# Fitting a minibinder to a flavodoxin-like domain

How does a small protein grip a surface that mixes charged side chains with exposed hydrophobic ones? Covering nonpolar groups is generally favorable, but a charge gives up water reluctantly and needs a partner in return. That is the problem posed by our target, a flavodoxin-like domain-containing protein from Actinosynnema.

Target sequence: MVQALVVYESMFGNNRALAEAIAEAVGGVAVEVGVAPEALPPEVDLLFVGAPTHALTLSSDATRWAAATEHADGPLVSNGRSMREWLANLTGAEGVAAHPFGTHVKVTWPPSSAARSIGKKLRALGCVVGEPKSFKVTGFTGPFAPGEVERAKLWARTALSGAPAR

Starting minibinder, 76 residues: NEEELFRDIDEIDDLEDKIDKADKSERLKYYKEILEILDRIYERNGDDVLEEYLSFEGYGEEVKEIIKILEKALNQ

All structures and binding outcomes here are computed, and none has been measured. Each mutant is made from the running best, initially the starting design.

## 1. E2K/F6D/E52L

Problem: Before we order E2K/F6D/E52L, does it hurt predicted binding?

Solution: No, it is essentially neutral, and the running best stays. In binder helix 1, Phe6 lies against target Pro111, Ser112 and Arg116; Asp6 keeps only Arg116, adding a salt bridge. Binder Lys2 hydrogen-bonds to the target's Pro111 backbone but brings positive charge near Arg116, while loop residue 52 leaves target Val107. Gains and losses may cancel.

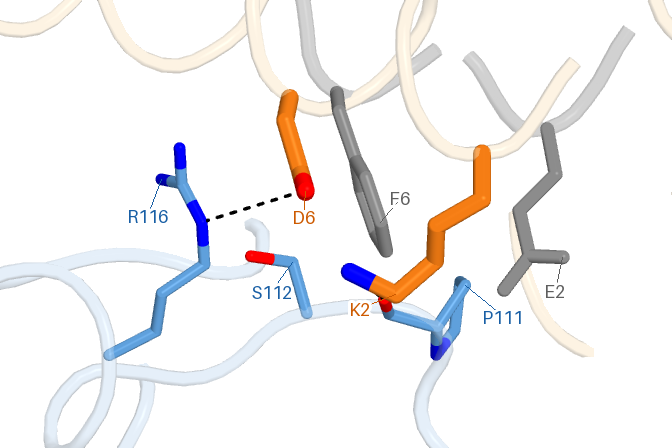
F6D and E2K, with old side chains gray, new ones orange, and target Pro111, Ser112 and Arg116 blue. Here and below, any dashes link polar atoms that lie close in one sampled model; a bond that most other predictions lack is treated as absent in the text.

## 2. I9F/L54M/Y59Q

Problem: Does I9F/L54M/Y59Q cost us anything?

Solution: Yes, predicted binding falls. Binder Ile9 originally meets target Leu56, Leu54 meets target Phe140, and Tyr59 in helix 3 covers target Ala62 and Thr63. Reshaping these contacts may spoil the fit, but the mutant cannot be placed reliably.

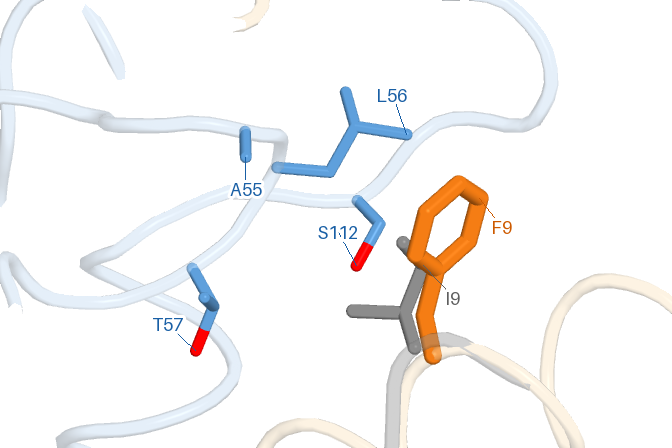
I9F near target Leu56 and Thr57.

## 3. D13L/E51D/L54P

Problem: Does D13L/E51D/L54P make a better or a worse binder?

Solution: A far worse one, by prediction. Binder Asp13 hydrogen-bonds to target Thr57 and Ser117 and pairs with Arg84 and Lys121. A leucine side chain can do neither. Pro54 may also constrain the binder's loop, and no dependable structure emerges to help apportion blame.

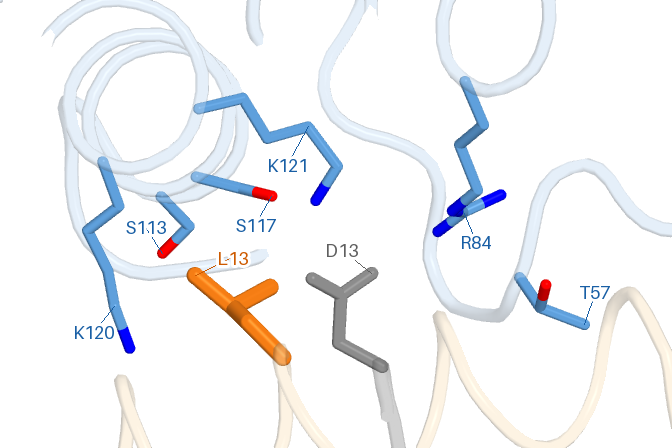
D13L among target Thr57, Arg84, Ser117 and Lys121.

## 4. D10W/D13Q/D20W

Problem: Would D10W/D13Q/D20W hurt binding?

Solution: Yes, predicted binding suffers badly. Binder Asp10 pairs with target Arg116 and Lys120, and Asp13 with target Arg84 and Lys121, whereas Asp20 only grazes the surface. Removing acids that face this basic patch probably matters, though the new arrangement is uncertain.

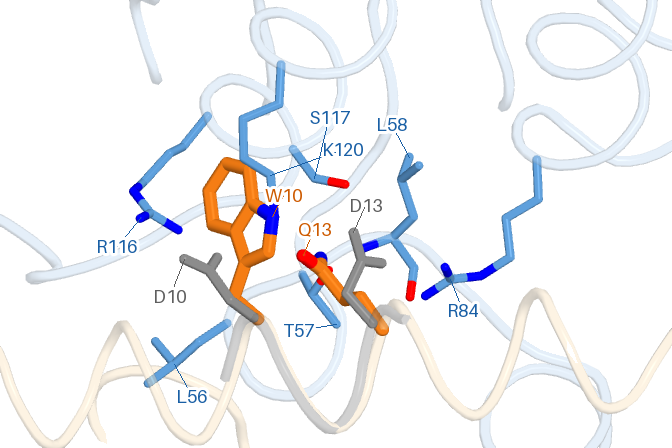
D13Q and D10W laid onto the earlier pose, near target Arg84, Arg116 and Lys120.

## 5. F6I/K21R/E62A

Problem: Is there a price for F6I/K21R/E62A?

Solution: No, predicted binding gains greatly, and this becomes the running best. Binder Ile6 sits against target Pro110 and Pro111, nonpolar rings that suit an aliphatic side chain, leaving Phe6's partners Ser112 and Arg116. Shortening binder Glu62 preserves contact with target Ala62 and Trp65 and may avoid burying a charge. Binder Glu65 now reaches that tryptophan too, while position 21 has no lasting contact. The credit belongs to the set.

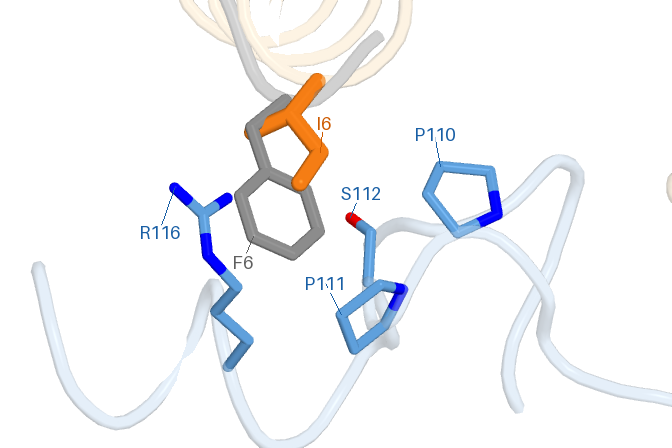
F6I beside target Pro110, Pro111, Ser112 and Arg116.

## 6. I6V/I9N/I66W

Problem: Would you judge I6V/I9N/I66W better or worse?

Solution: Far worse in predicted binding. Binder Val6 keeps target Pro111 but loses Pro110, and Trp66 meets target Ala62 just as isoleucine does. Binder Asn9 adds hydrogen bonds to target Ser112 and the Leu56 backbone, yet these may not repay putting an amide against Leu56's greasy side chain.

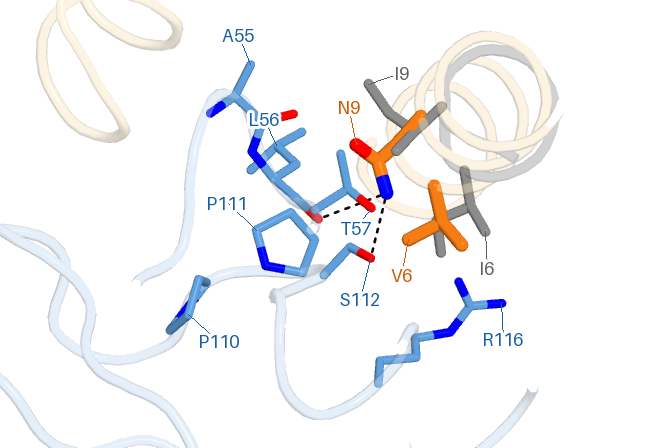
I9N and I6V near target Leu56, Pro111 and Ser112.

## 7. D20L/Y42K/Y53F

Problem: Before D20L/Y42K/Y53F goes on the order sheet, does it do harm?

Solution: No, computed binding is about level, so we keep the running best. Binder Leu20 replaces an acid near target Asp61 and Glu85 and rests on Arg84 and Glu85. Binder Phe53 retains tyrosine's contact with target Val107, and position 42 in helix 2 stays unengaged. Any relief of repulsion brings no net benefit here.

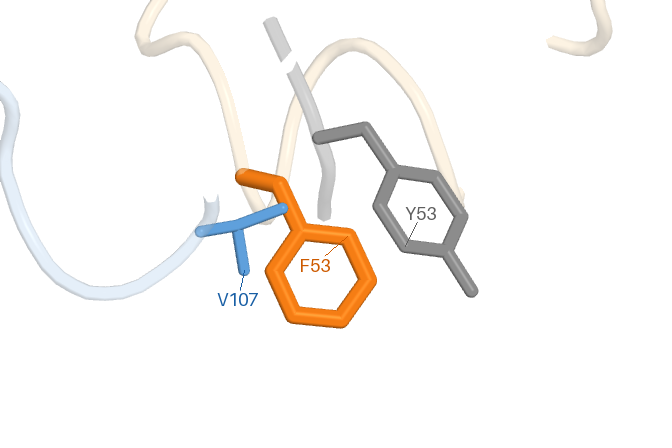
Y53F beside target Val107.

## 8. D17N/L54F/V63R

Problem: Does D17N/L54F/V63R cost us binding?

Solution: Yes, the predicted loss is large. Binder Asn17 lacks the charge that pairs Asp17 with target Arg84 and Lys121. Bulkier residues also replace binder Leu54, on target Leu56, and Val63, near target Ala62. Without a trustworthy pose, lost charge and crowding are both plausible.

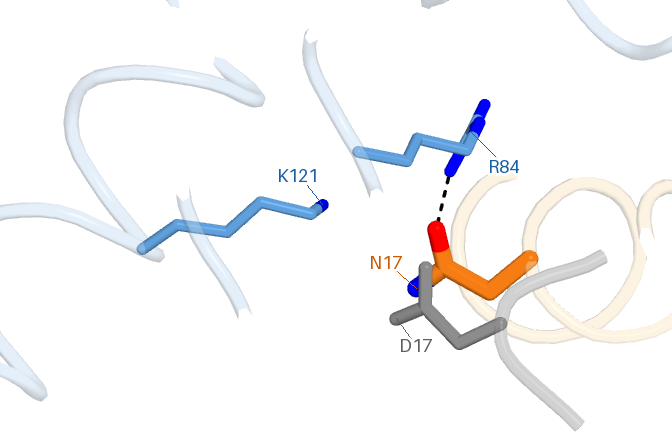
D17N with target Arg84 and Lys121.

## 9. D20L/Y53E/F56V

Problem: Better or worse with D20L/Y53E/F56V?

Solution: A worse predicted binder. Binder residue 53 leaves target Val107 for Met11, Phe12, Pro52 and His54, hydrogen-bonding to the histidine; this largely nonpolar setting may suit glutamate poorly. Binder residue 56 moves from target Ala55 to Leu56, and Leu20 sits as in mutant 7. The shifted binder also loses Ile6's contact with target Pro111.

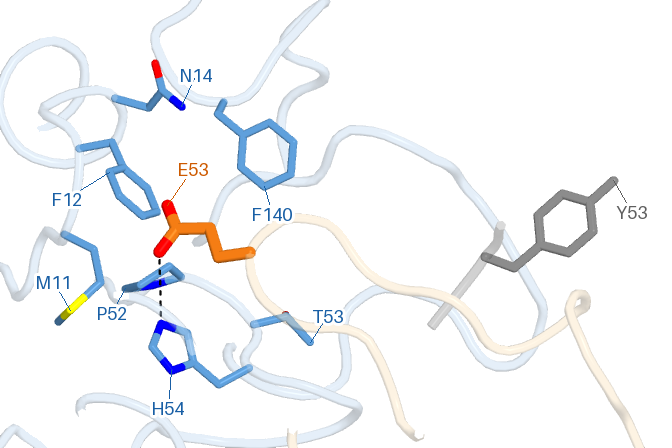
Y53E near target Met11, Phe12 and His54, with the old binder laid onto the new pose.

## 10. I6Y/D17Q/Y31H

Problem: Should we expect I6Y/D17Q/Y31H to hurt?

Solution: Yes, modelled binding suffers. Binder Tyr6 leaves the target's prolines for Ser112 and Arg116. Binder Gln17 still touches target Arg84 and hydrogen-bonds to Lys121, probably a poor exchange for salt bridges. Binder residue 31 loses a marginal contact with target Asp61.

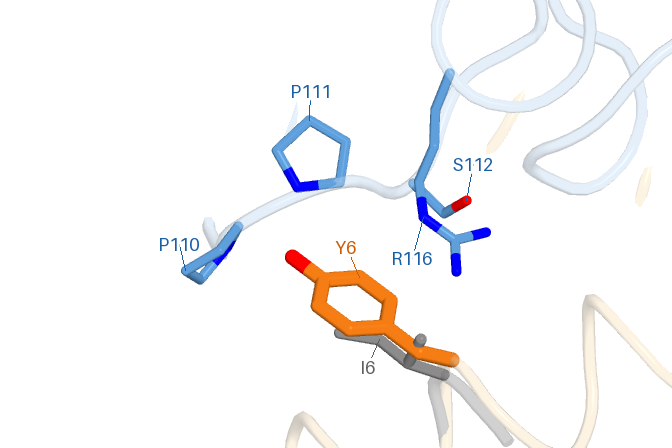
I6Y near target Pro111, Ser112 and Arg116.

## 11. E16D/D20L/E61N

Problem: Do we give anything up with E16D/D20L/E61N?

Solution: No, it gains predicted binding and becomes the running best. The shorter binder Asp16 trades a hydrogen bond with target Ser60 for a salt bridge with Arg84. Binder Leu20 removes a like-charge encounter and covers target Arg84 and Glu85, while position 61 stays out of contact.

The binder also shifts: its Asp13 reaches target Lys120, its Leu50 meets target Ala55, and its Tyr53 leaves target Val107 for Phe12 and His54. Since D20L also appears in a neutral and a worse mutant, its company seems to matter.

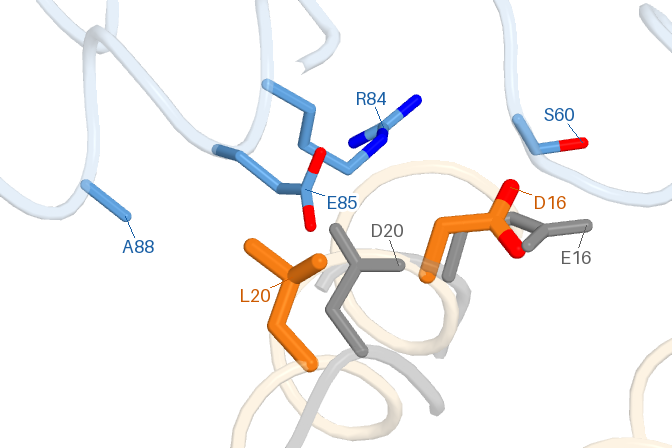
E16D and D20L beside target Ser60, Arg84 and Glu85.

## 12. I6E/E52L/E65Q

Problem: Could you assess which way I6E/E52L/E65Q moves us?

Solution: Toward weaker predicted binding. Binder Glu52 hydrogen-bonds to the backbone of target Val105 and Lys106; leucine's side chain cannot, and it settles on Ala55. Binder Glu6 exchanges target Pro111 for a salt bridge with Arg116, while Gln65 stays on target Trp65. The lost loop bonds may contribute.

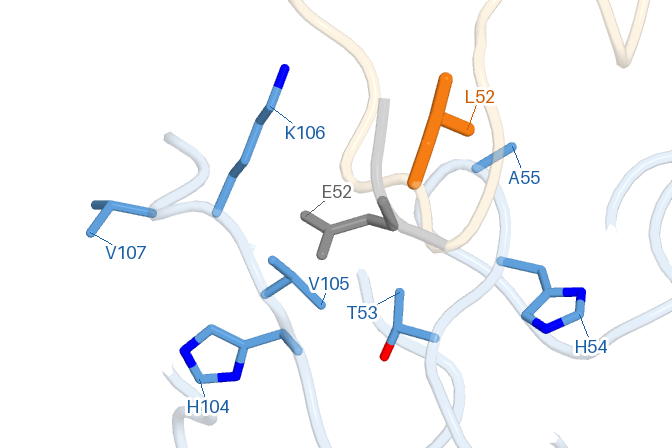
E52L near target Ala55, Val105 and Lys106.

## 13. Y31H/D48E/I66M

Problem: Before ordering Y31H/D48E/I66M, should we expect damage?

Solution: Yes, predicted binding weakens. Binder His31 and Glu48 have no stable partners, and Met66 keeps isoleucine's contacts with target Ala62 and Trp65. The pose moves, taking binder Leu50 off target Ala55 and Leu56, but the mutated residues' contacts do not explain why.

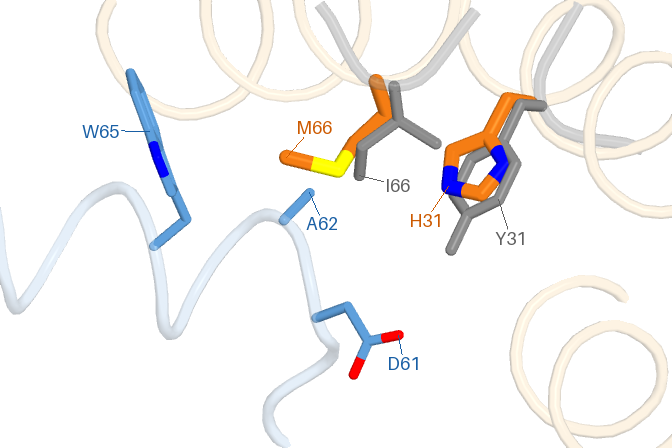
I66M and Y31H with target Asp61, Ala62 and Trp65.

## 14. R21V/E51W/V63Y

Problem: Does R21V/E51W/V63Y carry a cost?

Solution: Yes, computed binding drops. Binder Trp51 forfeits glutamate's salt bridge with target Lys106, and Val21 loses a glancing contact with target Ala88. Binder Tyr63 gains a hydrogen bond to target Ser60, but its bulk may drive the accompanying shift, which breaks the bridge between binder Asp16 and target Arg84.

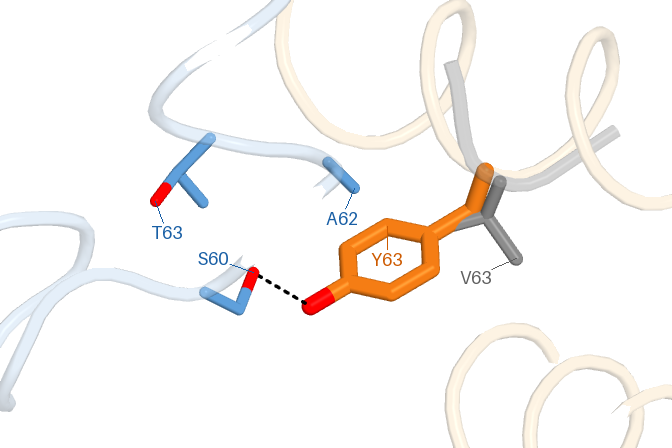
V63Y beside target Ser60, Ala62 and Thr63.

## 15. D16Q/L20M/E65L

Problem: Is D16Q/L20M/E65L a better or a worse binder?

Solution: Worse, by prediction. Binder Met20 and Leu65 keep their predecessors' partners. Binder Gln16 still lies against target Ser60 and Arg84 but cannot form the salt bridge. That loss may loosen the pose, in which binder Leu50 again slips off the target.

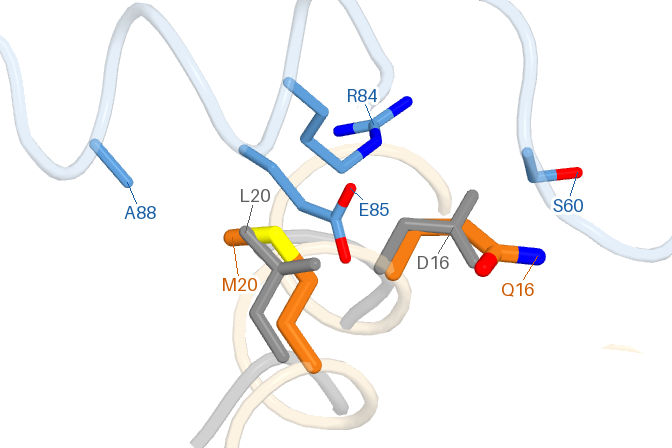
L20M and D16Q near target Ser60, Arg84 and Glu85.

## 16. D10E/D48A/V63F

Problem: Tell me, does D10E/D48A/V63F hurt binding?

Solution: Yes, predicted binding suffers severely. Binder Glu10 keeps aspartate's bridge to target Arg116 but loses Lys120, as does binder Asp13. Binder Phe63 presses on target Ala62, which valine only brushes, and Ala48 remains unengaged. Either the longer acid or the larger ring could underlie the shifted pose.

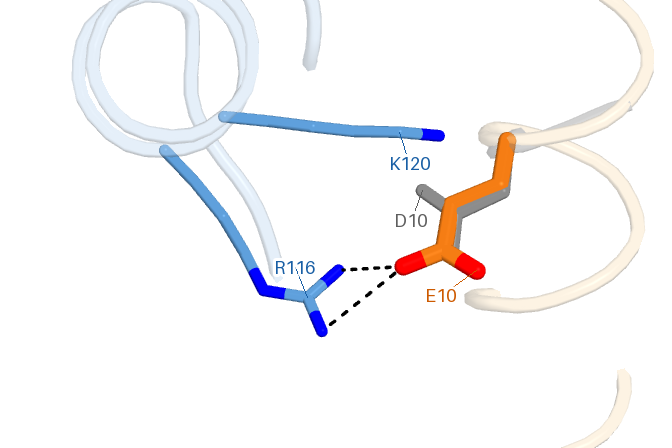
D10E with target Arg116 and Lys120.

## 17. D13S/D17W/R21M

Problem: Do we lose anything with D13S/D17W/R21M?

Solution: Yes, expected binding declines. Binder Ser13 hydrogen-bonds to target Thr57 and Arg84, and Trp17 spreads over target Leu58, Arg84, Leu87 and Lys121. Binder Met21 finds no partner. The salt bridges at binder positions 13 and 17 are gone and the pose shifts; the added packing apparently cannot compensate.

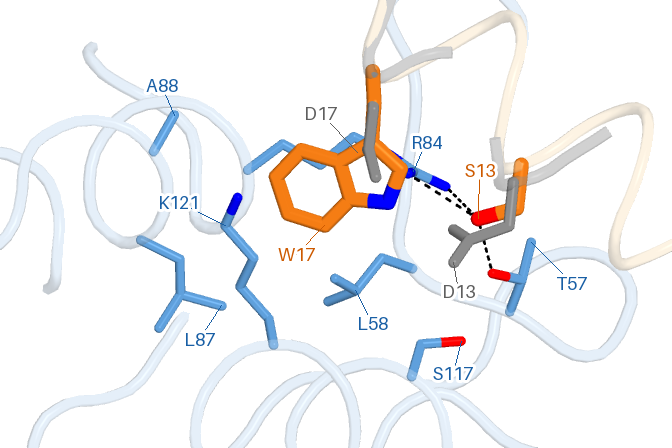
D13S and D17W among target Thr57, Leu58, Arg84 and Lys121.

## What this target wants

The overall best is mutant 11, carrying F6I/K21R/E62A and E16D/D20L/E61N. It has a confidently modelled interface and is predicted to bind far better than the start.

Final sequence: NEEELIRDIDEIDDLDDKILRADKSERLKYYKEILEILDRIYERNGDDVLEEYLSFEGYGNAVKEIIKILEKALNQ

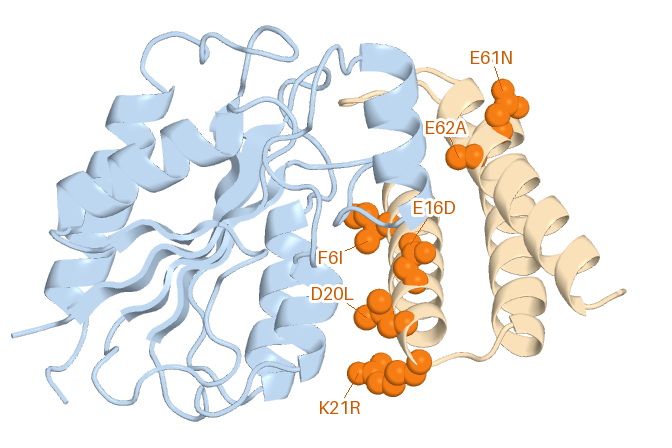
The final complex, with the target pale blue, the binder pale orange and side chains that differ from the start as orange spheres.

Because the mutations come in groups, preferences at single positions are inferences. In binder helix 1, the predictions favor aspartates at 10, 13, 16 and 17, facing target Arg84, Arg116, Lys120 and Lys121. Aliphatic binder residues flank them: Ile6 on target Pro111, Ile9 on target Leu56, and Leu20 along target Arg84 and Glu85.

In the binder's loop, the favored pose puts nonpolar Leu50 on target Ala55 and Leu56, acidic Glu51 and Glu52 by target Lys106, aromatic Tyr53 among target Phe12, His54 and Phe140, and Leu54 against target Thr63 and Ala66. In helix 3, binder Tyr59, Ala62 and Ile66 cover the nonpolar patch around the target's Ala62 and Trp65.

The predictions disfavor sets that neutralize those helix 1 aspartates, enlarge binder Val63, or make Glu51 or Glu52 hydrophobic once the loop is seated. An added contact is no bargain when it displaces others.